Biochemist: The target is a DUF7402 domain-containing protein from the PVC group: MKKFILISIGLLSLVNIYASDSTYRNVALNPKAGDGSYPQATTNSQYNDTTFAANNAINGQTSNIGYGKTMPSWGPHKRNDLWFKIDFGKEVEIDKAIIWVRAKFKPFAKIDHDSYFKSGVMEFSDGSKHSFTLDRTADAQELKFPKQKTKWVKFTKLVPNKNLWCGFTEVQIWGE

The starting antibody Fv, numbered sequentially along each chain, is: VH: EVQLVESGGGLVQPKGSLKLSCAASGFTFSKFSMNWVRQAPGKGLEWVARISKLGGEIVTYYADSVKDRFTISRDDSQSMLYLQMNNLKTEDTAMYYCVRGGIPYWGQGTSVTVSS VL: DIQMTQSPASLSASVGETVTITCRASGNIGIFVAWFQQKQGKSPQLLVYNVLFLEDGVPSRFSGSGSGTQYSLKINSLQPEDFGSYYCQHDGEYSLTFGGGTKLEIK

Folding the sequences together gives this model.
């Protein structure tokens, strides 16, 4: 008479979900910015909706070449109350911005676009703020700040270095 | 291809009203500011009104000559621009053009004649 | 507000000649300048935008130039179809401003 011993093989496996390092990225990037998808860039001033629209500053183009039908930058009118805002469409956790300004770029020999914002403030959706300064360069400029969660970043208190037209060629916001 | 087609012009008496329309196609209408520009017979071009959307808000501007009499509006879902013209005067007699902001494309115009 | 002064108001020229039309702005207007051609009985048509760029289908004999307060449209080797009226435009923050126009007539 054989008695069967039932060995219950209960495999309790905990599936570890690994967070990928690839999740740290430019969360502001939208190559199709302006079609209603997120992220979206908005502003209280832009010269037009093609060459100088706010969404041009998040489309991934860091080169300010040509003002024909290419869309290289956000280009506002000259005002004391300018703001530029990136809405991520969701909450993100961020710690870095990378900015390209229109400096040392003269696509037309006789049209001077050598003005840039030398300083400003980043505002976050929780009401916190981070002041910054920028140098006169066409190269990428990195701005580090304490890690934080936010739904948007708003650039305010933008101070031009001279009374000429300013703008951003590209603004990147890094996080997850 | 960008296309702008105006309509709604006609003959109207002084102090009358008229509503102009502009049907737009060939671009994402909601992304662009829009203008009305007029040209009196044998005269140059005169800007009338602008409508923009900045930061999700509608913003309008008017020439002093039409302020408080004319109202510019838009319907982005229908890609339509409008000009409501009230209390019309003989000096409002002109061809009225719909003009896109940015790279400026023009419609063919609609004629408005204000005459008693 | 910016004012645009266009000159000359009228111009007579022969086919094959080169002409230049000028607009002077009352203040620095940067690159925010366009040029239009208007044939009699027709709407204005875009020739040049952002000072320098020819609209598609515009012959290369047209060219725009300028900066600051002074801007020009040049037409090399005039053709019969080039006669008509020409306007400069400034696109400002709130409004459009036009030059007074130039009537270009066959001599």
């Amino acid at each position: 008479m054989k008695k069967f011993i039932l060995i219950s093989i209960g495999l309790l496996s905990l599936v570890n979900i690994y967070a990928s390092d690839s999740t740290y990225r430019n969360v502001a990037l939208n190559p199709k910015a302006g079609d209603g998808s997120y992220p979206q860039a908005t502003t209280n001033s832009q010269y037009n909706d093609t060459t100088f629209a706010a969404n041009n500053a998040i489309n991934g183009q860091t080169s300010n070449i040509g003002y024909g039908k290419t869309m290289p930058s956000w280009g506002p009118h000259k005002r004391n109350d300018l703001w530029f805002k990136i809405d991520f469409g969701k909450e993100v956790e961020i710690d870095k911005a990378i900015i390209w300004v229109r400096a040392k770029f003269k696509p037309f020999a006789k049209i001077d676009h050598d003005s840039y914002f030398k300083s400003g403030v980043m505002e976050f959706s929780d009401g916190s703020k981070h002041s910054f300064t920028l140098d006169r360069t066409a190269d990428a400029q990195e701005l580090k700040f304490p890690k934080q969660k936010t739904k948007w970043v708003k650039f305010t208190k933008l101070v031009p270095n001279k009374n000429l037209w300013c703008g951003f060629t590209e603004v990147q916001i890094w996080g997850e | 291809e960008v296309q702008l087609v105006e309509s709604g012009g006609g003959l109207v008496q002084p102090k009358g009203s008229l509503k102009l329309s502009c049907a737009a196609s060939g671009f994402t209408f909601s992304k662009f500011s829009m203008n009305w520009v007029r040209q009196a017979p044998g005269k140059g071009l005169e800007w009338v009104a602008r409508i923009s959307k900045l930061g999700g808000e509608i913003v309008t501007y008017y020439a002093d000559s039409v302020k408080d009499r004319f109202t510019i509006s838009r319907d982005d879902s229908q890609s339509m621009l409008y000009l409501q013209m009230n209390n019309l005067k003989t000096e409002d007699t002109a061809m009225y053009y719909c003009v896109r902001g940015g790279i400026p494309y023009w419609g063919q115009g609609t004629s408005v004649t204000v005459s008693s | 507000d910016i004012q645009m002064t266009q000159s000359p108001a009228s111009l007579s020229a022969s086919v094959g000649e080169t002409v230049t039309i000028t607009c002077r702005a009352s203040g620095n207007i940067g690159i925010f300048v366009a040029w239009f051609q208007q044939k009699q009985g027709k709407s204005p048509q875009l020739l040049v935008y952002n000072v320098l760029f020819l609209e598609d289908g515009v012959p290369s004999r047209f060219s725009g130039s300028g900066s600051g307060t002074q801007y020009s449209l040049k037409i090399n080797s005039l053709q019969p179809e080039d006669f008509g009226s020409y306007y400069c435009q400034h696109d400002g923050e709130y409004s459009l401003t036009f030059g007074g126009g130039t009537k270009l007539e066959i001599k």

Structural biologist: The structures and outcomes we discuss are all computed, and no measurement has verified them.

Biochemist: In the first trial, would light I31S + light D56I be expected to raise or lower binding?

Structural biologist: Lower it sharply, most likely. Light I31, in CDR-L1, rests against target F52, Y67, I111 and H113, while light D56, in CDR-L2, forms a salt bridge with target K69. Serine offers little nonpolar surface and isoleucine has no charge, so either could contribute. The variant has no dependable pose, and the starting design remains our template, the best so far.

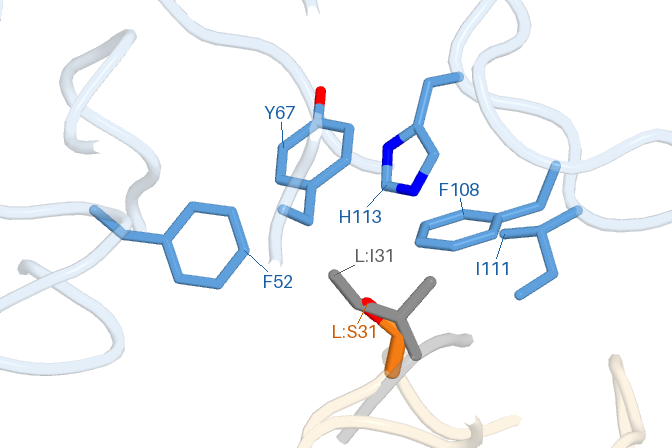
Light I31S laid onto the template's pose near target F52, Y67, I111 and H113, with the old side chain gray, the new one orange and target residues blue. The close-ups each come from a single predicted structure, whose polar contacts are dashed; the discussion ignores those that don't recur across predictions.

Biochemist: Does binding survive light N28A + light F32K intact?

Structural biologist: No, it is predicted to weaken greatly. Both CDR-L1 residues touch target W165, and light F32 also meets Y47 and F52. The model cannot place the variant reliably. Lysine plausibly suits that aromatic cluster poorly, though the shortened side chain at 28 may matter too.

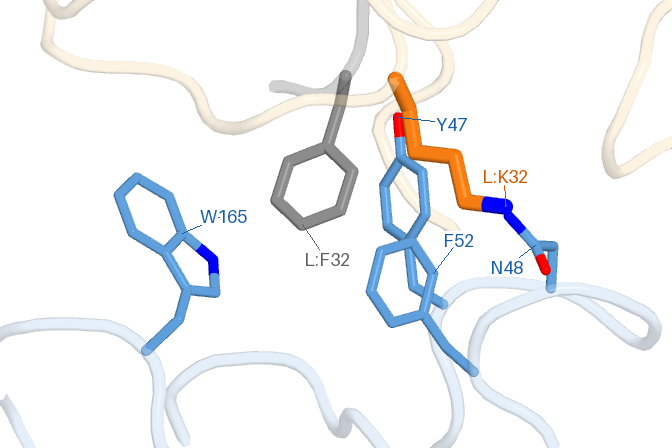
Light F32K laid onto the template's pose beside target Y47, F52 and W165.

Biochemist: Would light D91Y be a stronger or a weaker candidate?

Structural biologist: Much weaker, it seems. Light D91, in CDR-L3, lies against target Y47 and hydrogen-bonds to it through its own backbone. Tyrosine could make that bond in principle, but no clear pose emerges, so I suspect its bulk disturbs the loop.

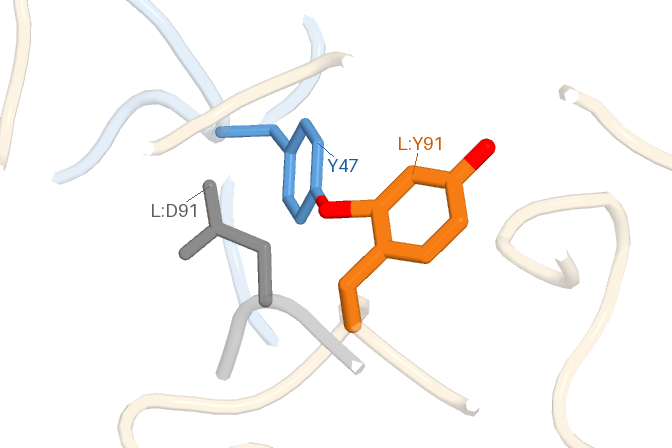
Light D91Y beside target Y47.

Biochemist: Is light G92L a favourable change?

Structural biologist: Neutral, by the prediction. The CDR-L3 glycine grazes target Y47 and H77, and leucine only brushes H77. Hydrogen bonds appear from heavy I103 to target T50 and light E93 to target S45, while light I31 loses its packing against target I111, and light E93 against R79. These shifts may cancel, and the template stays.

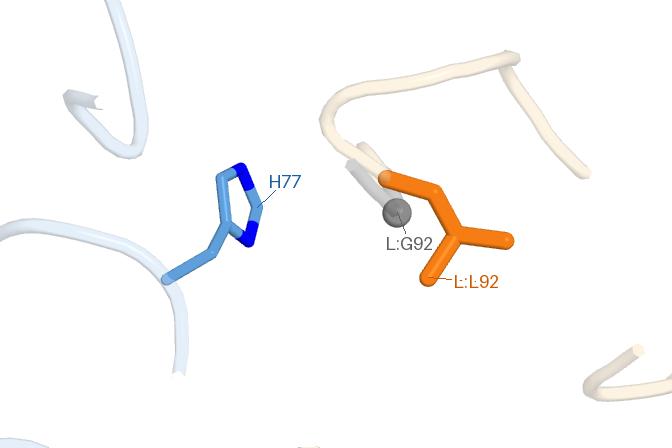
Light G92L beside target H77.

Biochemist: If we make light I29T + light I31Q, do we lose affinity?

Structural biologist: Yes, predicted affinity falls steeply, and the docking becomes uncertain. Light I29, in CDR-L1, only skims target W165, whereas light I31 sits in a largely aromatic patch. A polar glutamine may fit that patch badly, but the mutations aren't separated.

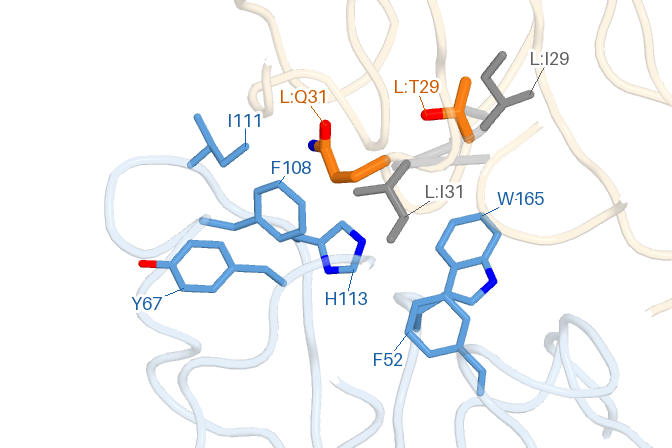
Light I31Q + light I29T near target F52, Y67, I111, H113 and W165.

Biochemist: Does heavy L54S + light I31Y make this a weaker binder?

Structural biologist: Yes, far weaker in the model, with no trustworthy pose. Heavy L54, in CDR-H2, leans on target Q46, which serine may not reach. Tyrosine could also be too large for the space light I31 fills.

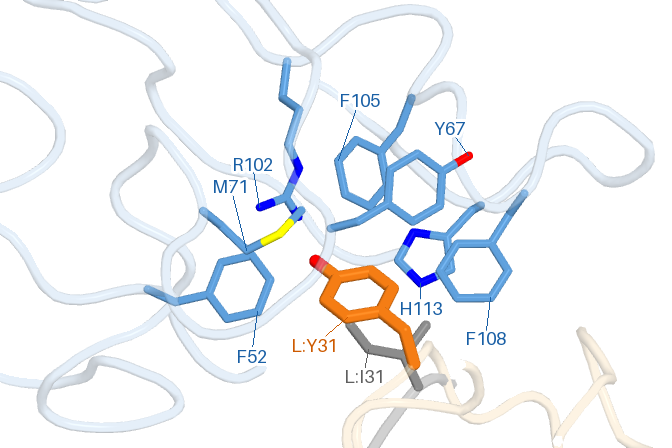
Light I31Y near target F52, Y67, F108 and H113.

Biochemist: Should heavy F32I + light F32L raise or lower binding?

Structural biologist: Lower it, most likely. Heavy F32, in CDR-H1, covers target D49 and T50, and light F32 nestles among target Y47, F52 and W165. The variant's placement is unresolved. Both replacements stay hydrophobic, which suggests that a flat ring matters at one site or both.

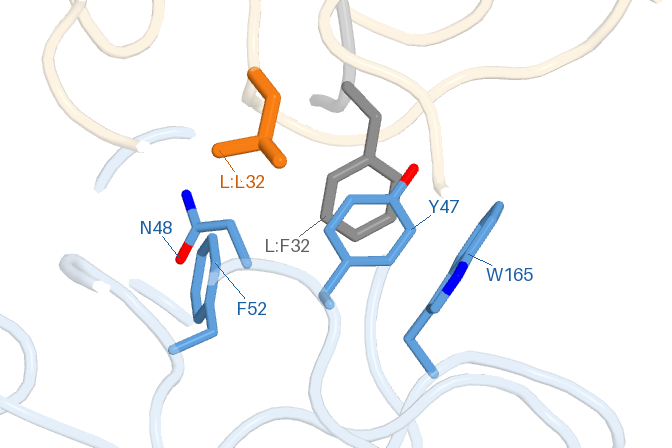
Light F32L beside target Y47, F52 and W165.

Biochemist: Does binding come through light F32S + light Y49R intact?

Structural biologist: No, the model expects a large loss and settles on no pose. Serine removes the ring from the aromatic cluster. Light Y49, a framework residue, lies along target K69, where arginine would bring like charges together. Either could hurt.

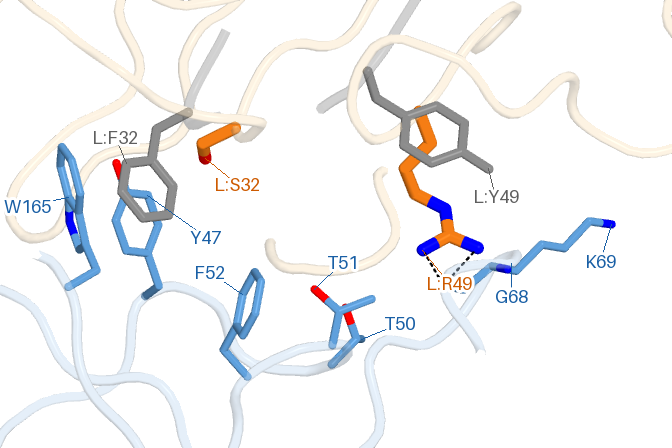
Light F32S + light Y49R near target Y47, F52, K69 and W165.

Biochemist: Is heavy L54S + light N28S a stronger or a weaker candidate?

Structural biologist: Far weaker, it seems, with no credible docking. The original residues touch target Q46 and W165 respectively. Smaller serines may give up both contacts, but I can't apportion the loss.

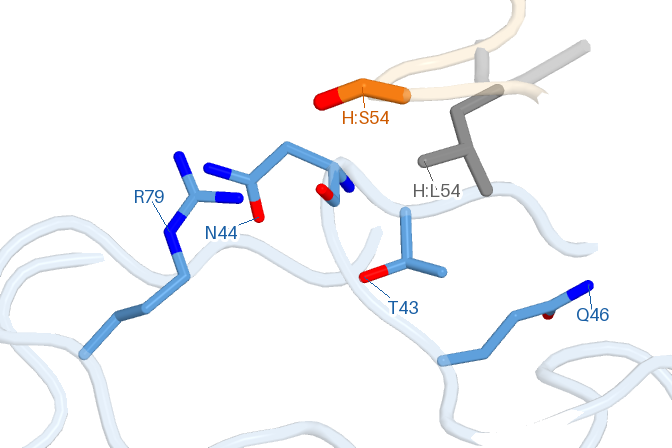
Heavy L54S laid onto the template's pose near target T43, N44 and Q46.

Biochemist: Would heavy G55T + light I31P be favourable?

Structural biologist: No, it is computed to be very unfavourable, and the pose is in doubt. Heavy G55, in CDR-H2, makes a backbone-to-backbone hydrogen bond with target T43, perhaps in a shape threonine adopts poorly. Proline may distort CDR-L1 while giving up isoleucine's packing.

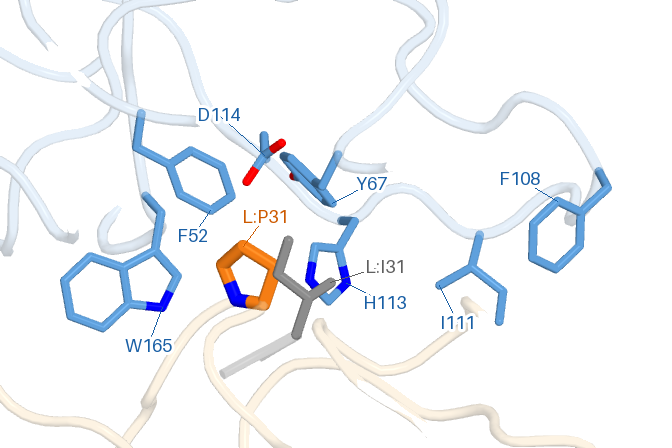
Light I31P near target F52, Y67, I111 and H113.

Biochemist: Do we lose affinity with light I31F alone?

Structural biologist: Yes, predicted affinity falls, and the model is unsure where the antibody sits. Phenylalanine is hydrophobic too, so I infer that the patch around target Y67 and H113 prefers isoleucine's compact, branched shape. That fits the other replacements tried here.

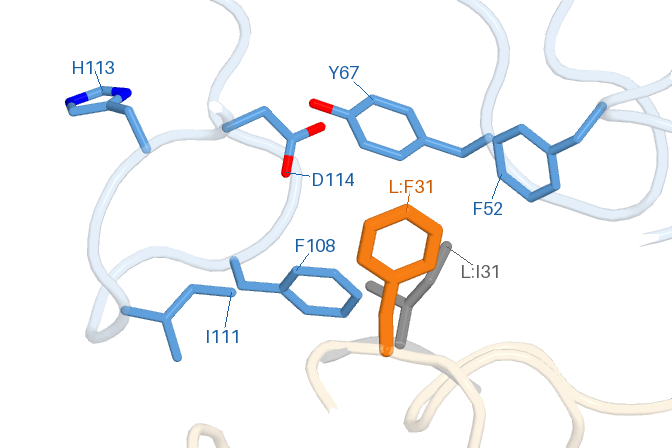
Light I31F near target F52, Y67, I111 and H113.

Biochemist: Does heavy K31R + light I29N weaken the binder?

Structural biologist: Yes, a large drop is predicted, with no convincing pose. Heavy K31, in CDR-H1, just grazes target G34 and D49, and light I29 hardly reaches target W165, so the contacts don't explain it. Possibly CDR-L1 needs a nonpolar residue at 29 to hold its shape.

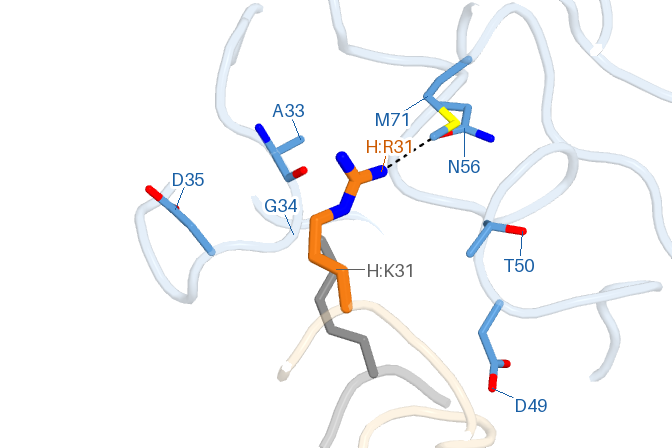
Heavy K31R near target G34, D35 and D49.

Biochemist: Would heavy G102D + light F32Y be expected to raise or lower binding?

Structural biologist: Raise it, most likely, and this becomes the template. In CDR-H3, heavy G102 only skirts target N48 and T50, whereas the aspartate's backbone hydrogen-bonds to N48. Light Y32 keeps a ring against target Y47 and W165 and meets H113 in place of F52. Nearby, light N28 and I31 gain hydrogen bonds to target D112 and H113. Heavy L54 picks up target N44, although heavy F32 loses D49 and light I31 loses F52. Either mutation could account for the gain.

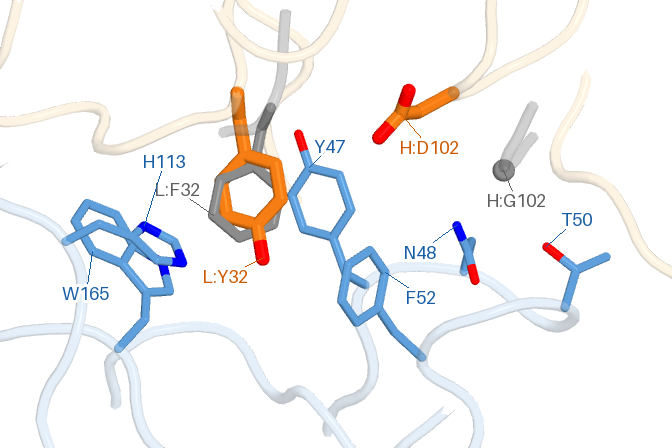
Light F32Y + heavy G102D near target Y47, N48, T50, H113 and W165.

Biochemist: On that template, does binding survive light I29V + light E93H?

Structural biologist: Yes, and it is predicted to improve, so both are carried forward. Valine stays nonpolar and still only brushes target W165. Light E93, in CDR-L3, touches target H77 and forms a salt bridge with R79. Histidine trades that bridge for packing and hydrogen bonds with both Y47 and H77. Heavy I103 gains target T51, while the new heavy L54 contact and light I31 hydrogen bond disappear. Position 93 looks the likelier cause, but it isn't isolated.

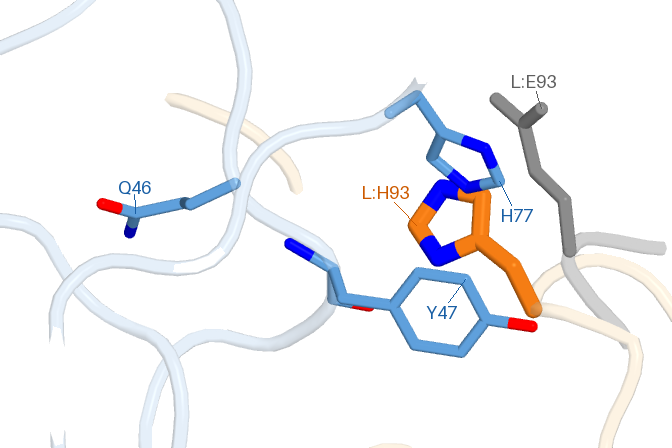
Light E93H near target Q46, Y47 and H77, with the old binder laid onto the new pose.

Biochemist: Would light G30W + light Y32N be a stronger or a weaker candidate?

Structural biologist: Much weaker, it seems, and its position cannot be pinned down. Light G30, in CDR-L1, sits at the edge of target W165, where tryptophan may crowd the loop. Asparagine also removes the ring that, in this template, meets target Y47, F52 and W165.

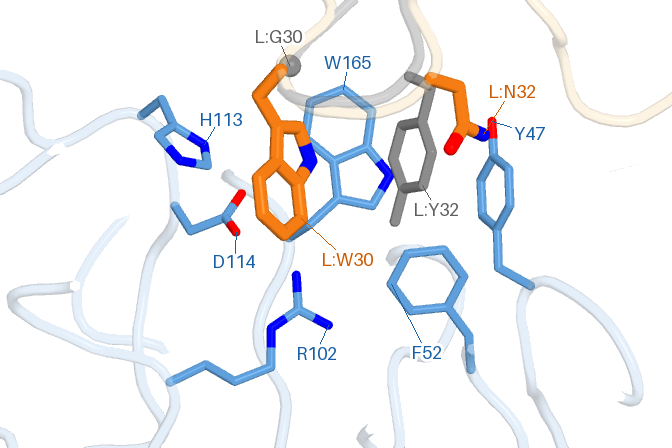
Light G30W + light Y32N laid onto the template's pose near target Y47, F52, H113 and W165.

Biochemist: Is the reversion light Y32F favourable?

Structural biologist: No, it is predicted to be unfavourable, so tyrosine stays. Both rings touch target Y47, F52 and W165. The hydroxyl therefore appears to help in this template, though the contacts don't show how.

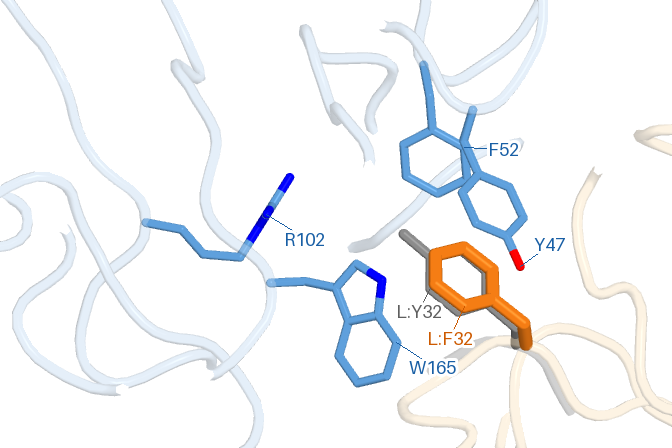
Light Y32F beside target Y47, F52 and W165.

Biochemist: If we make light H93S, do we lose affinity?

Structural biologist: No, we are predicted to gain it, and serine is kept. It still packs against target Y47 and H77 and hydrogen-bonds to H77 and the Y47 backbone, though the bond from its own backbone is gone. The contacts alone don't explain the gain. Perhaps a small polar group makes these bonds with less crowding.

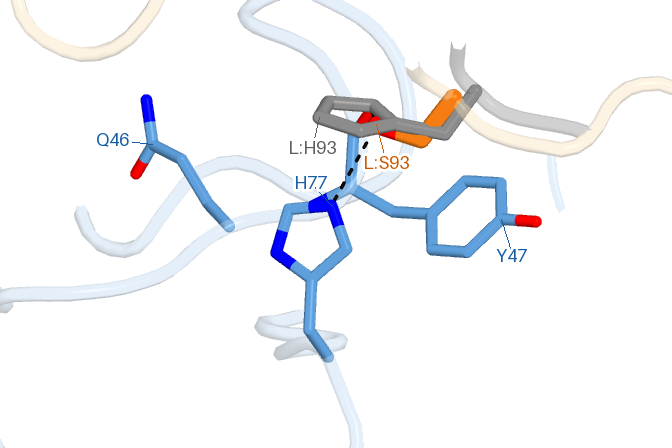
Light H93S near target Q46, Y47 and H77.

Biochemist: Which design is best overall?

Structural biologist: That one, carrying heavy G102D + light I29V + light F32Y + light E93S. It is predicted to bind far better than the start, with a confidently modelled interface: VH: EVQLVESGGGLVQPKGSLKLSCAASGFTFSKFSMNWVRQAPGKGLEWVARISKLGGEIVTYYADSVKDRFTISRDDSQSMLYLQMNNLKTEDTAMYYCVRGDIPYWGQGTSVTVSS VL: DIQMTQSPASLSASVGETVTITCRASGNVGIYVAWFQQKQGKSPQLLVYNVLFLEDGVPSRFSGSGSGTQYSLKINSLQPEDFGSYYCQHDGSYSLTFGGGTKLEIK

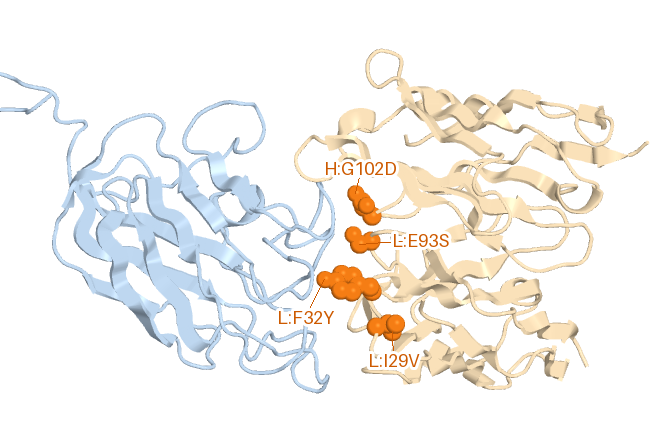
The whole final complex, with the target pale blue, the binder pale orange and side chains that differ from the start as orange spheres.

Biochemist: What does this target want from a binder?

Structural biologist: The predictions favour a light chain fitted closely to the target's aromatic loops. They prefer tyrosine at light 32, against target Y47, F52 and W165, and isoleucine at light 31, against Y67, F108 and H113. CDR-L3 does best with D91 retained and a small polar serine at 93, bonding to target Y47 and H77.

Around that core, light L52 and F53 give nonpolar cover to target P107 and F108. Target K69 is met by light Y49, heavy I103 and a salt bridge from light E55. Heavy D102 hydrogen-bonds to target T50, though its benefit is never isolated.

The predictions argue against an aromatic ring at light 31 or tyrosine at light 91, and leucine at light 92 adds nothing. On the less certain evidence of paired mutations, they also disfavour polar residues at light 29 or 31, serine at heavy 54 and losing the ring at light 32.